Researcher: The target is a transporter from Pseudomonadota, possibly just one domain of it.

Target sequence: MKKYVWAGLAALLISLSAQAKDVKVSDAWSRATAPGQDAGMLQAVITSKKDAKLVGASSKACASVELHSMVTEGGMMKMRQVEAIDLPAGEAVDLGAQGYHLMLIGLKKPLKEGKKVAVTLQLRQADGKMKKVKVSAKVRGMTDSKPQAKHEHMEQHKEMTQHEHMDMHEKMQH

Starting nanobody binder, numbered sequentially along the chain: QVQLQESGGGLVQPGGSLRLSCAASGTDVEYSYLGWYRQAPGKERELVASIYGKDHTYYAESVEGRFTISRDNVKNTLYLQMNSLKPEDTAMYYCRDQFSGSWGQGTQVTVSS

Backbone model:
């Protein structure tokens, strides 16, 4: 009887570990920086089980991290610092596709291709609880481009989705 | 849609000057993270200078003190003033929106006697 009590406790710990994964971060990346360059950019996909806001970030690699949004005013995109980024429950928020990114200000060393940079995200959950999430972003080449057109809201515009799917199938067959 | 168009390249003698221009549309240069890159024959494209915010500028070591990045918010245009040009500065020069990754078409700078 006593030798099986620990198995029950181990199962409870597994359940707690599953609940601790309220926030998933994927596809975290940054661009390599040149020597002397003191600002970098980081993007990621963030999914929160509960309604939350990304309200800050920090990294040992830099002096500070700023949250930025690209907004459109008068037909022009503008980069503006924001206080928070909404993370609706269950929605994968691709920062880049949503017009957001993190600016790493005052880099202590260059970000080198093939390495990683660690960032800690600060989230405020809907109940007011603060949560810290550690992220390891892959550093890509300095001149790498992010594909921009893959998130063109195909789920919302079926006529565009149908046309683009047919074009993609023809390319794959050739 | 961010679109960038470079101009102002040309042939110049060593010690000469050129000013490159990058006309932007779809993005506001005052609130952007923009850079100048160059690619010499047989070499990889390299960052030369960048600017974001009020006065955050970067220069590659090879051009520091000779090149100046700037912008005109009224014309929505990025500039690269290049002074004391050397043959090693010969390259295709590109403007880039660092956030979106969009490139211009490039403008050729040739420094030759």
């Amino acid at each position: 009887m006593k030798k099986y009590v620990w198995a029950g406790l181990a199962a409870l710990l597994i359940s707690l570990s599953a609940q601790a994964k309220d926030v998933k971060v994927s596809d975290a990346w940054s661009r390599a920086t040149a020597p002397g360059q003191d600002a970098g950019m980081l993007q990621a996909v963030i999914t929160s089980k509960k309604d939350a806001k990304l309200v800050g970030a920090s990294s040992k690699a830099c002096a500070s991290v700023e949250l930025h949004s690209m907004v459109t005013e008068g037909g022009m995109m503008k980069m503006r610092q924001v206080e928070a980024i909404d993370l609706p429950a269950g929605e994968a928020v691709d920062l880049g596709a949503q017009g957001y990114h993190l600016m790493l200000i005052g880099l202590k060393k260059p970000l080198k291709e093939g390495k990683k940079v660690a960032v800690t995200l600060q989230l405020r959950q809907a109940d007011g609880k603060m949560k810290k999430v550690k992220v390891s972003a892959k550093v890509r080449g300095m001149t790498d481009s992010k594909p921009q057109a893959k998130h063109e809201h195909m789920e919302q515009h079926k006529e565009m989705t149908q046309h683009e799917h047919m074009d993609m199938h023809e390319k794959m067959q050739h | 849609q961010v679109q960038l168009q470079e101009s102002g390249g040309g042939l110049v003698q060593p010690g000469g000057s050129l000013r490159l221009s990058c006309a932007a549309s779809g993005t506001d240069v005052e609130y952007s993270y923009l850079g100048w890159y160059r690619q010499a024959p047989g070499k990889e494209r390299e960052l030369v200078a960048s600017i974001y915010g009020k006065d955050h500028t970067y220069y590659a070591e090879s051009v520091e003190g000779r090149f100046t990045i700037s912008r005109d918010n009224v014309k929505n245009t990025l500039y690269l003033q290049m002074n004391s040009l050397k043959p090693e500065d010969t390259a295709m020069y590109y403007c880039r929106d660092q956030f979106s990754g969009s490139w211009g078409q490039g403008t050729q700078v040739t420094v030759s006697s």

Modeller: Every structure and binding effect described here is predicted by computation, not measured.

Researcher: The first mutant is Gly26Arg + Ser32Thr, in the binder's CDR1. Gly26 makes a backbone hydrogen bond with target Met77, and Ser32 grazes target Met79. What happens?

Modeller: Predicted affinity is essentially unchanged, so the starting design remains the template. Both contacts persist, probably because a backbone bond needs no particular side chain and threonine resembles serine.

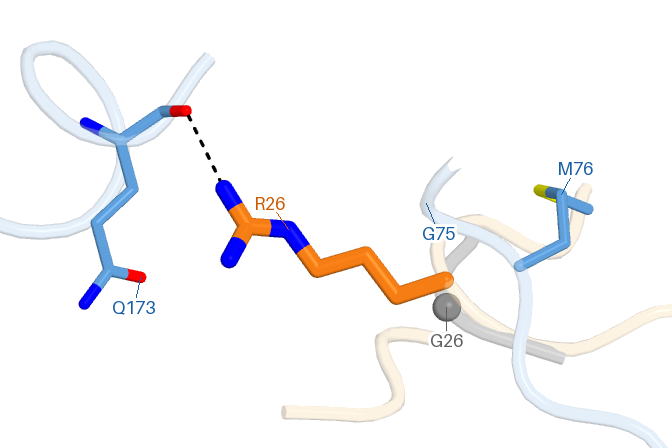
Gly26Arg near target Gly75 and Met76, with the old binder overlaid on the new pose; old side chains are gray, new ones orange and target residues blue. Here and below, any dashes link polar atoms that lie close in one sampled model; the text follows the consensus of the predictions, so the two can differ.

Researcher: What about Tyr58Phe in CDR2? The tyrosine rests against target Ala34, Gly36 and Gln37 and hydrogen-bonds to the backbone of Pro35.

Modeller: It is predicted to be neutral and is not kept. Phenylalanine loses the hydrogen bond but retains the packing, suggesting that the ring matters more than the hydroxyl.

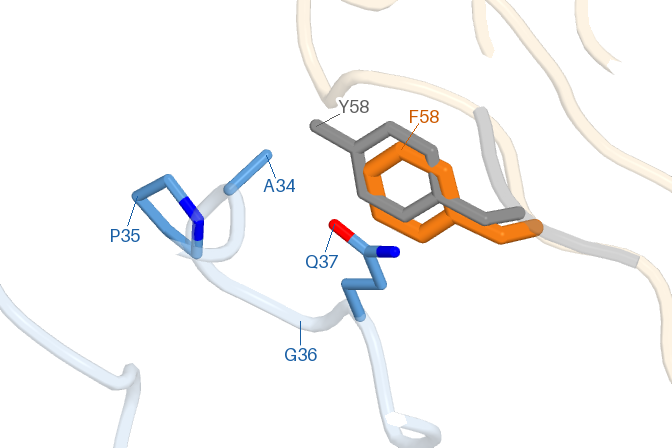
Tyr58Phe with target Ala34, Pro35, Gly36 and Gln37.

Researcher: Next is Tyr31His + Tyr33Ala in CDR1. Tyr31 lies against target Lys78 and Met79, pairing backbones with the latter. Tyr33 touches target Met103 and hydrogen-bonds to Gln37 and the Ala39 backbone.

Modeller: The pair is predicted to destabilize the complex, so the template stands. No reliable pose emerges. Shrinking two aromatic residues may remove too much contact surface, but their effects cannot be separated.

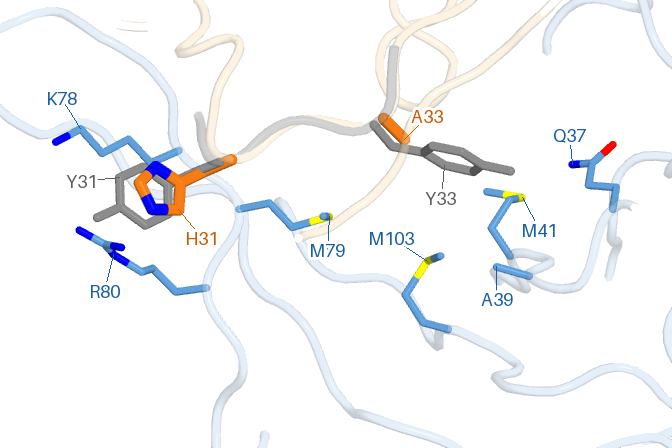
Tyr31His + Tyr33Ala with target Gln37, Ala39, Lys78, Met79 and Met103.

Researcher: And Tyr33Lys + Arg96Pro? Tyr33 has those same contacts. Arg96, in CDR3, touches target Arg31 and Thr143 and hydrogen-bonds to the backbones of Met142, Thr143 and Asp144.

Modeller: Predicted affinity stays about level, and neither edit is kept. Lys33 lies against target Ala39 and Met103, while Pro96 has no lasting contact. The binder shifts, and its Tyr37 picks up target Ala34 and Gln37, which may offset the lost bonds.

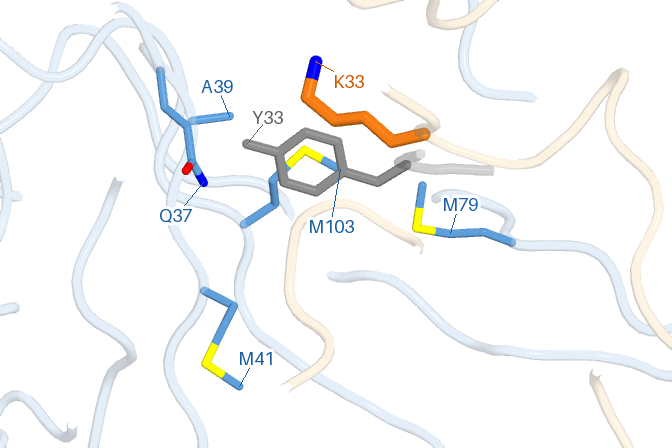
Tyr33Lys with target Gln37, Ala39 and Met103.

Researcher: Consider Asp28Ser + His56Phe. Asp28, in CDR1, touches target Met76, pairs backbones with Met77 and forms a salt bridge with Lys78. His56, in CDR2, only brushes target Asp38.

Modeller: This mutant is expected to be a weaker binder and is dropped. Serine cannot form the salt bridge, but the pose is too uncertain to blame either edit.

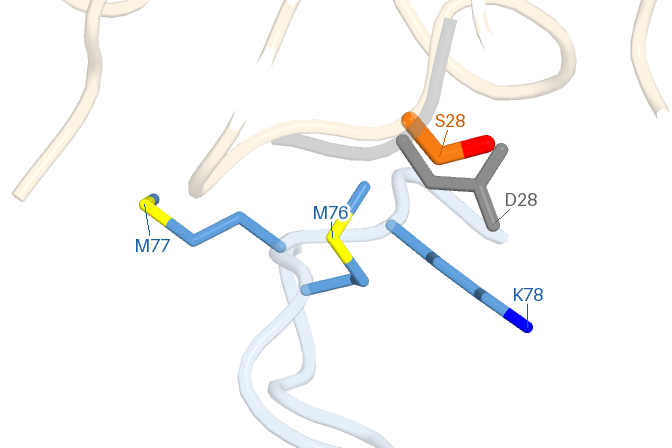
Asp28Ser with target Met76, Met77 and Lys78.

Researcher: How does Asp28Thr + Gln98Ile fare? Asp28 sits on that same strand, and Gln98 in CDR3 has a backbone hydrogen bond to target Arg31.

Modeller: It gives a large predicted loss, leaving the template unchanged. There is no dependable pose to explain it, and either edit could contribute.

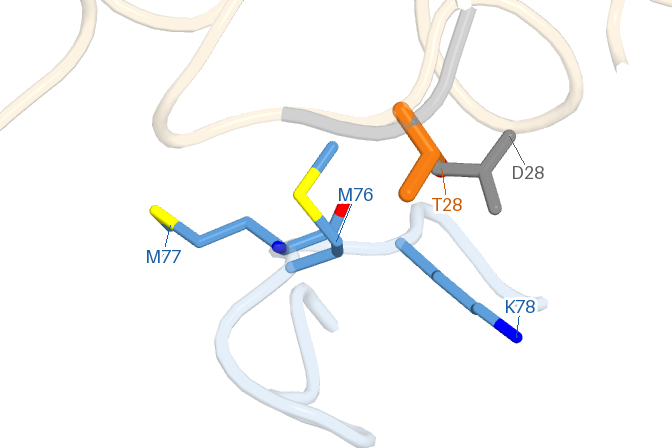
Asp28Thr, overlaid on the earlier pose, with target Met76, Met77 and Lys78.

Researcher: Then Asp28Trp + His56Ala, replacing the binder residues beside target Lys78 and Asp38?

Modeller: Predicted affinity decreases, and the pair is discarded. The placement is again uncertain. All three Asp28 mutants carry a second edit, so they do not establish that aspartate is required.

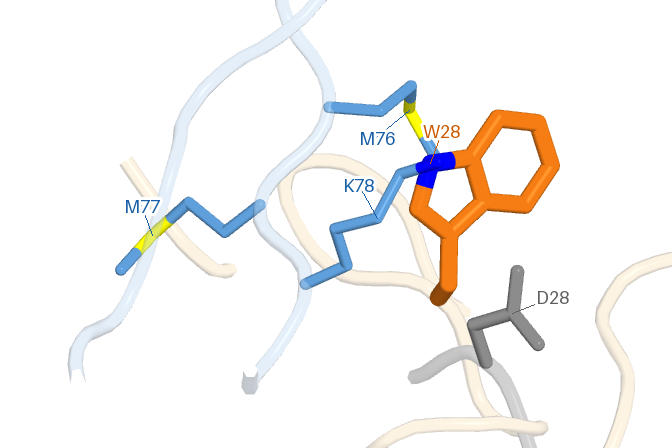
Asp28Trp with target Met76, Met77 and Lys78.

Researcher: What does Ser100Phe do in CDR3? The serine hardly reaches target Gln148.

Modeller: It is predicted to stabilize the complex and becomes the template. The ring settles against target Met70 and Met77, whose flexible, nonpolar side chains probably make good partners for it.

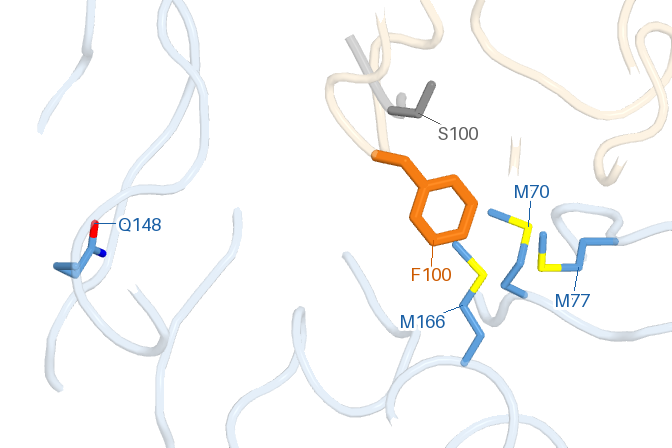
Ser100Phe with target Met70, Met77 and Gln148.

Researcher: Now Gln98Glu + Phe100Thr. Gln98 bonds through its backbone to target Arg31, and Phe100 has those methionine contacts.

Modeller: Predicted affinity increases, and both edits carry forward. Glu98 keeps the backbone bond and adds a salt bridge to Arg31, while Thr100 only skims Met70. The pose shifts, bringing binder Tyr37 against target Met142, and binder Arg96 against target Arg31 and Thr143. Charge pairing and repositioning may outweigh the lost ring, though neither edit is isolated.

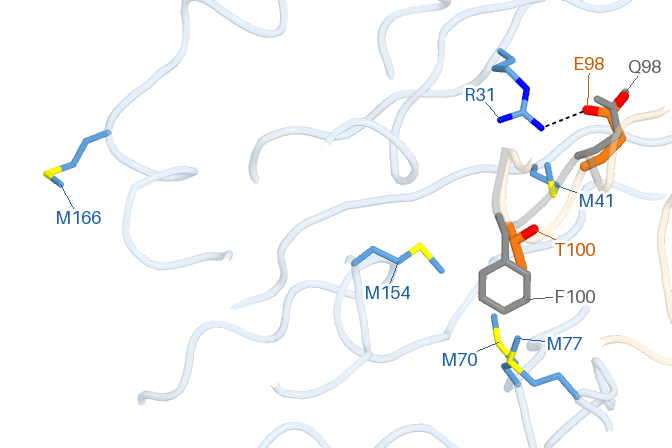
Gln98Glu + Phe100Thr with target Arg31, Met70 and Met77.

Researcher: What about Thr57Ile in CDR2? The threonine has no persistent contact with the target.

Modeller: That is a predicted gain, and it joins the template. Isoleucine makes no persistent contact either, so the interface does not explain the result.

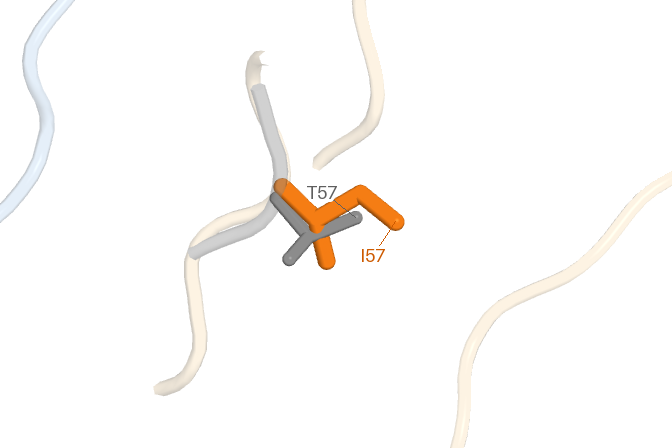
Thr57Ile, with no target residue close enough to draw.

Researcher: Next comes Tyr52Asp in CDR2. Here the tyrosine hydrogen-bonds to target His68 and lies against His68, Met103 and Ile105.

Modeller: It is predicted to destabilize the complex greatly, so Tyr52 stays. Aspartate loses these contacts and the binder shifts, although its Lys54 gains a salt bridge with target Glu66. A short, charged side chain seems unable to cover this largely nonpolar patch.

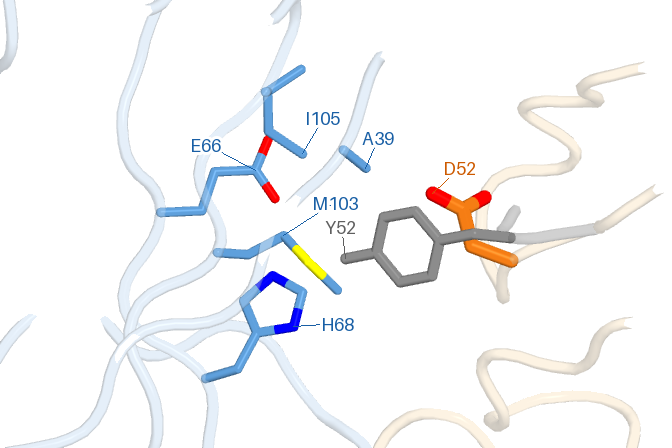
Tyr52Asp with target Glu66, His68, Met103 and Ile105.

Researcher: And Arg96Asn? The arginine still bonds to the target backbone from Met142 to Asp144, close to the like-charged target Arg31.

Modeller: The mutant is expected to be a weaker binder and is set aside. Asparagine holds no stable contact and is probably too short to reach that loop. The earlier proline mutant lost these bonds without a predicted penalty, but it had a second edit and a shifted pose.

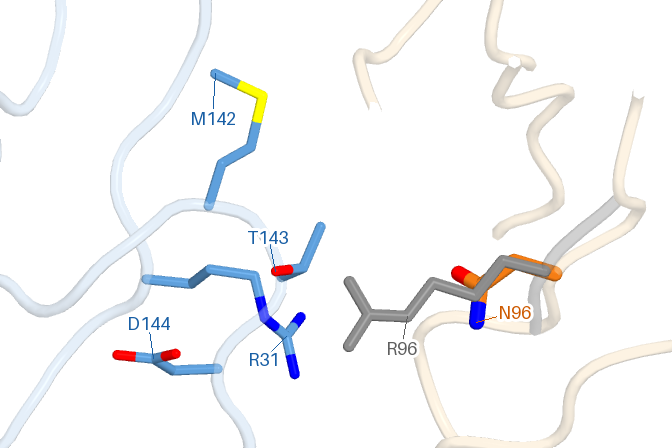
Arg96Asn with target Arg31, Met142, Thr143 and Asp144.

Researcher: What of Tyr33Val? The binder's tyrosine now touches target Ala39, Met41 and Met103 and hydrogen-bonds to Gln37 and the Ala39 backbone.

Modeller: Predicted affinity decreases, so the template keeps Tyr33. Valine touches only target Met79. Reach may be what counts, since the long lysine retained Ala39 and Met103 in its neutral double mutant.

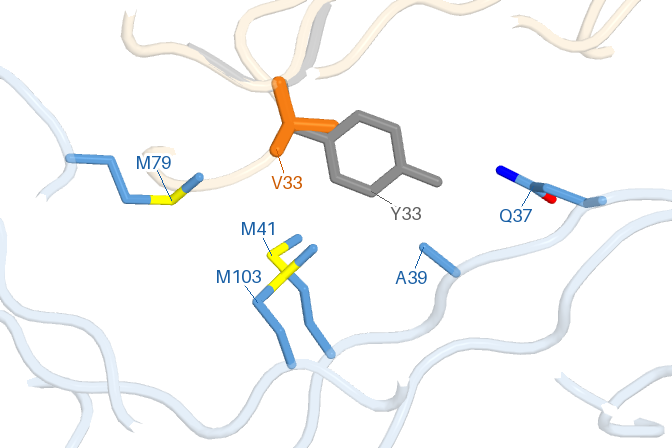
Tyr33Val with target Gln37, Ala39, Met41, Met79 and Met103.

Researcher: How about Tyr52Gln, replacing the binder's ring over target His68, Met103 and Ile105?

Modeller: The predicted loss is large, and the edit is dropped. The pose moves, and glutamine contacts target Met79 instead. Since it is uncharged yet fares much like aspartate, the missing ring is the likelier common cause.

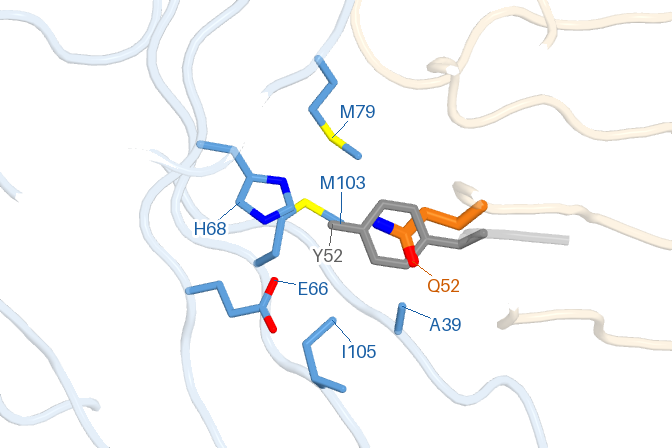
Tyr52Gln with target His68, Met79, Met103 and Ile105.

Researcher: Take Gly26Ile + Thr27Val in CDR1. Gly26 pairs backbones with target Met77, and Thr27 lightly touches Met76 and Met77.

Modeller: Together they are predicted to stabilize the complex, giving a new template. Ile26 keeps the backbone bond and adds side-chain packing against Met77, while Val27 remains in light contact. Nonpolar groups plausibly suit these methionines, though the credit belongs to the pair.

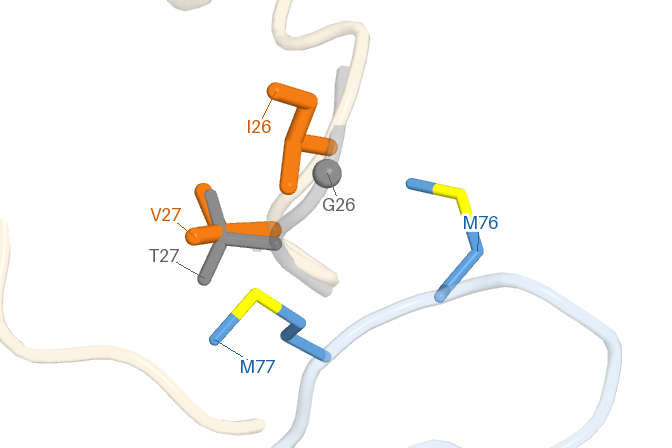
Gly26Ile + Thr27Val with target Met76 and Met77, the old binder overlaid on the new pose.

Researcher: And Asp28Ile + Phe99Ile? Asp28 retains its backbone bond to target Met77 and its salt bridge with Lys78. Phe99, in CDR3, touches target Met41, Met79, His101 and Met103, with a backbone bond to His101.

Modeller: This is expected to be a stronger binder, and both edits enter the template. Ile28 has no steady contact. Ile99 lies against target Met79 and His101 and bonds through its backbone to Arg31. Binder Val27 takes over the Met77 backbone pairing and touches target Met76 and Lys78, while binder Ile26 and Tyr31 lose their backbone bonds. This rearrangement may be why the salt bridge is dispensable here.

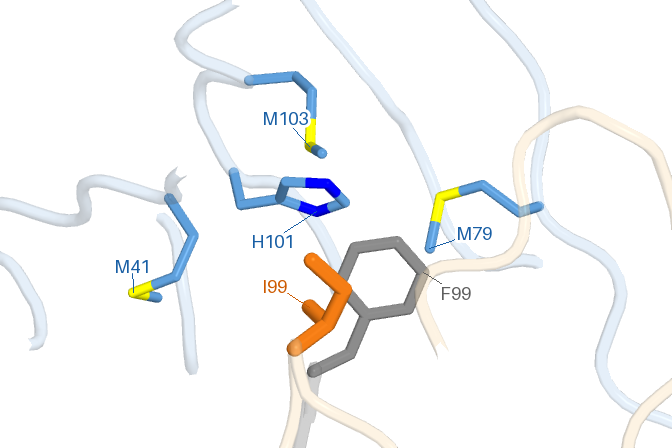
Phe99Ile with target Met41, Met79, His101 and Met103.

Researcher: What does Tyr58His do? The binder's tyrosine rests on target Ala34, Gly36 and Gln37.

Modeller: It gives a predicted loss and is not adopted. Histidine keeps Gly36 and Gln37 but misses Ala34, perhaps because its ring is smaller and more polar.

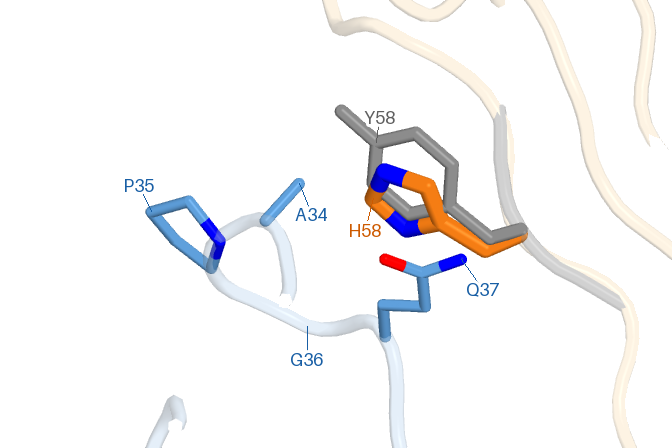
Tyr58His with target Ala34, Gly36 and Gln37, the old binder overlaid on the new pose.

Researcher: And Tyr58Leu, against that same target loop?

Modeller: Predicted affinity decreases sharply, so Tyr58 remains. Leucine also misses Ala34, and the binder's framework Tyr37 and Leu47 lose target Thr143 and Met142, respectively. With phenylalanine tolerated earlier, this loop appears to prefer a broad, flat ring.

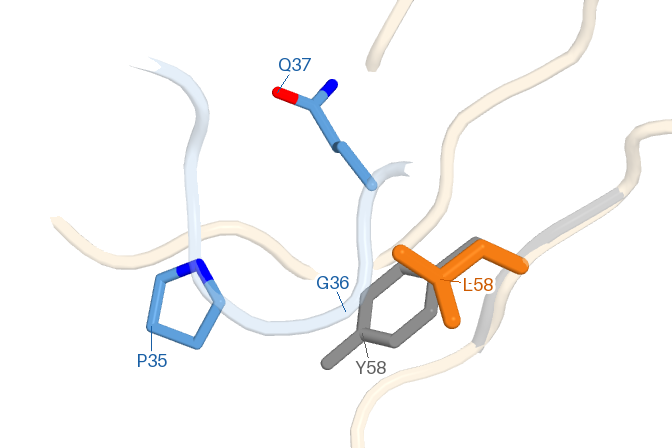
Tyr58Leu with target Pro35, Gly36 and Gln37, the old binder overlaid on the new pose.

Researcher: Which design comes out best overall?

Modeller: The one carrying Gly26Ile + Thr27Val + Asp28Ile + Thr57Ile + Gln98Glu + Phe99Ile + Ser100Thr. It is expected to be a much stronger binder than the start, and its interface is modelled with confidence.

Final sequence: QVQLQESGGGLVQPGGSLRLSCAASIVIVEYSYLGWYRQAPGKERELVASIYGKDHIYYAESVEGRFTISRDNVKNTLYLQMNSLKPEDTAMYYCRDEITGSWGQGTQVTVSS

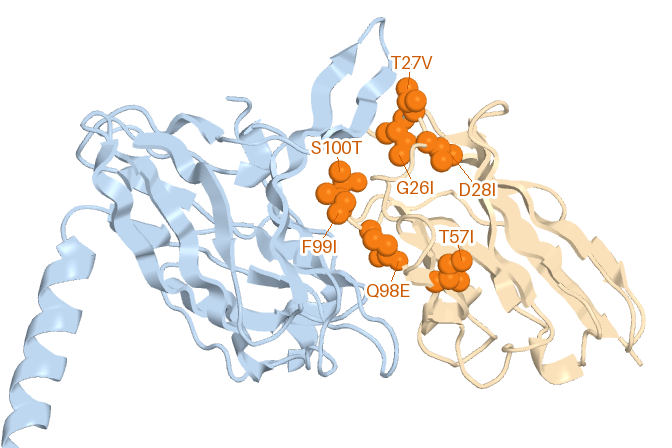
The whole final complex, with the target pale blue, the binder pale orange and side chains that differ from the start as orange spheres.

Researcher: So what does this target want from a binder?

Modeller: The predictions favor tyrosine at binder position 52 over target His68, Met103 and Ile105, and tyrosine or phenylalanine at 58 against the Ala34 to Gln37 loop. They also favor Tyr33 reaching target Gln37, Ala39 and Met103, and Arg96 bonding to the target backbone from Met142 to Asp144, with framework Tyr37, Leu47 and Trp103 packing nearby.

Along the target strand from Met76 to Met79, they favor nonpolar binder residues at 26 and 27, a backbone pairing with Met77, and Tyr31 beside Met79. Binder Glu98 and Ile99 suit the area around target Arg31, though each arrives with another edit and the final model retains their backbone bonds to Arg31 without the salt bridge. Binder Ile57 is favored for reasons the contacts do not reveal.

The predictions argue most strongly against small polar replacements at 52 and leucine at 58. Histidine at 58, or shortening 33 or 96 on its own, is also predicted to cost affinity.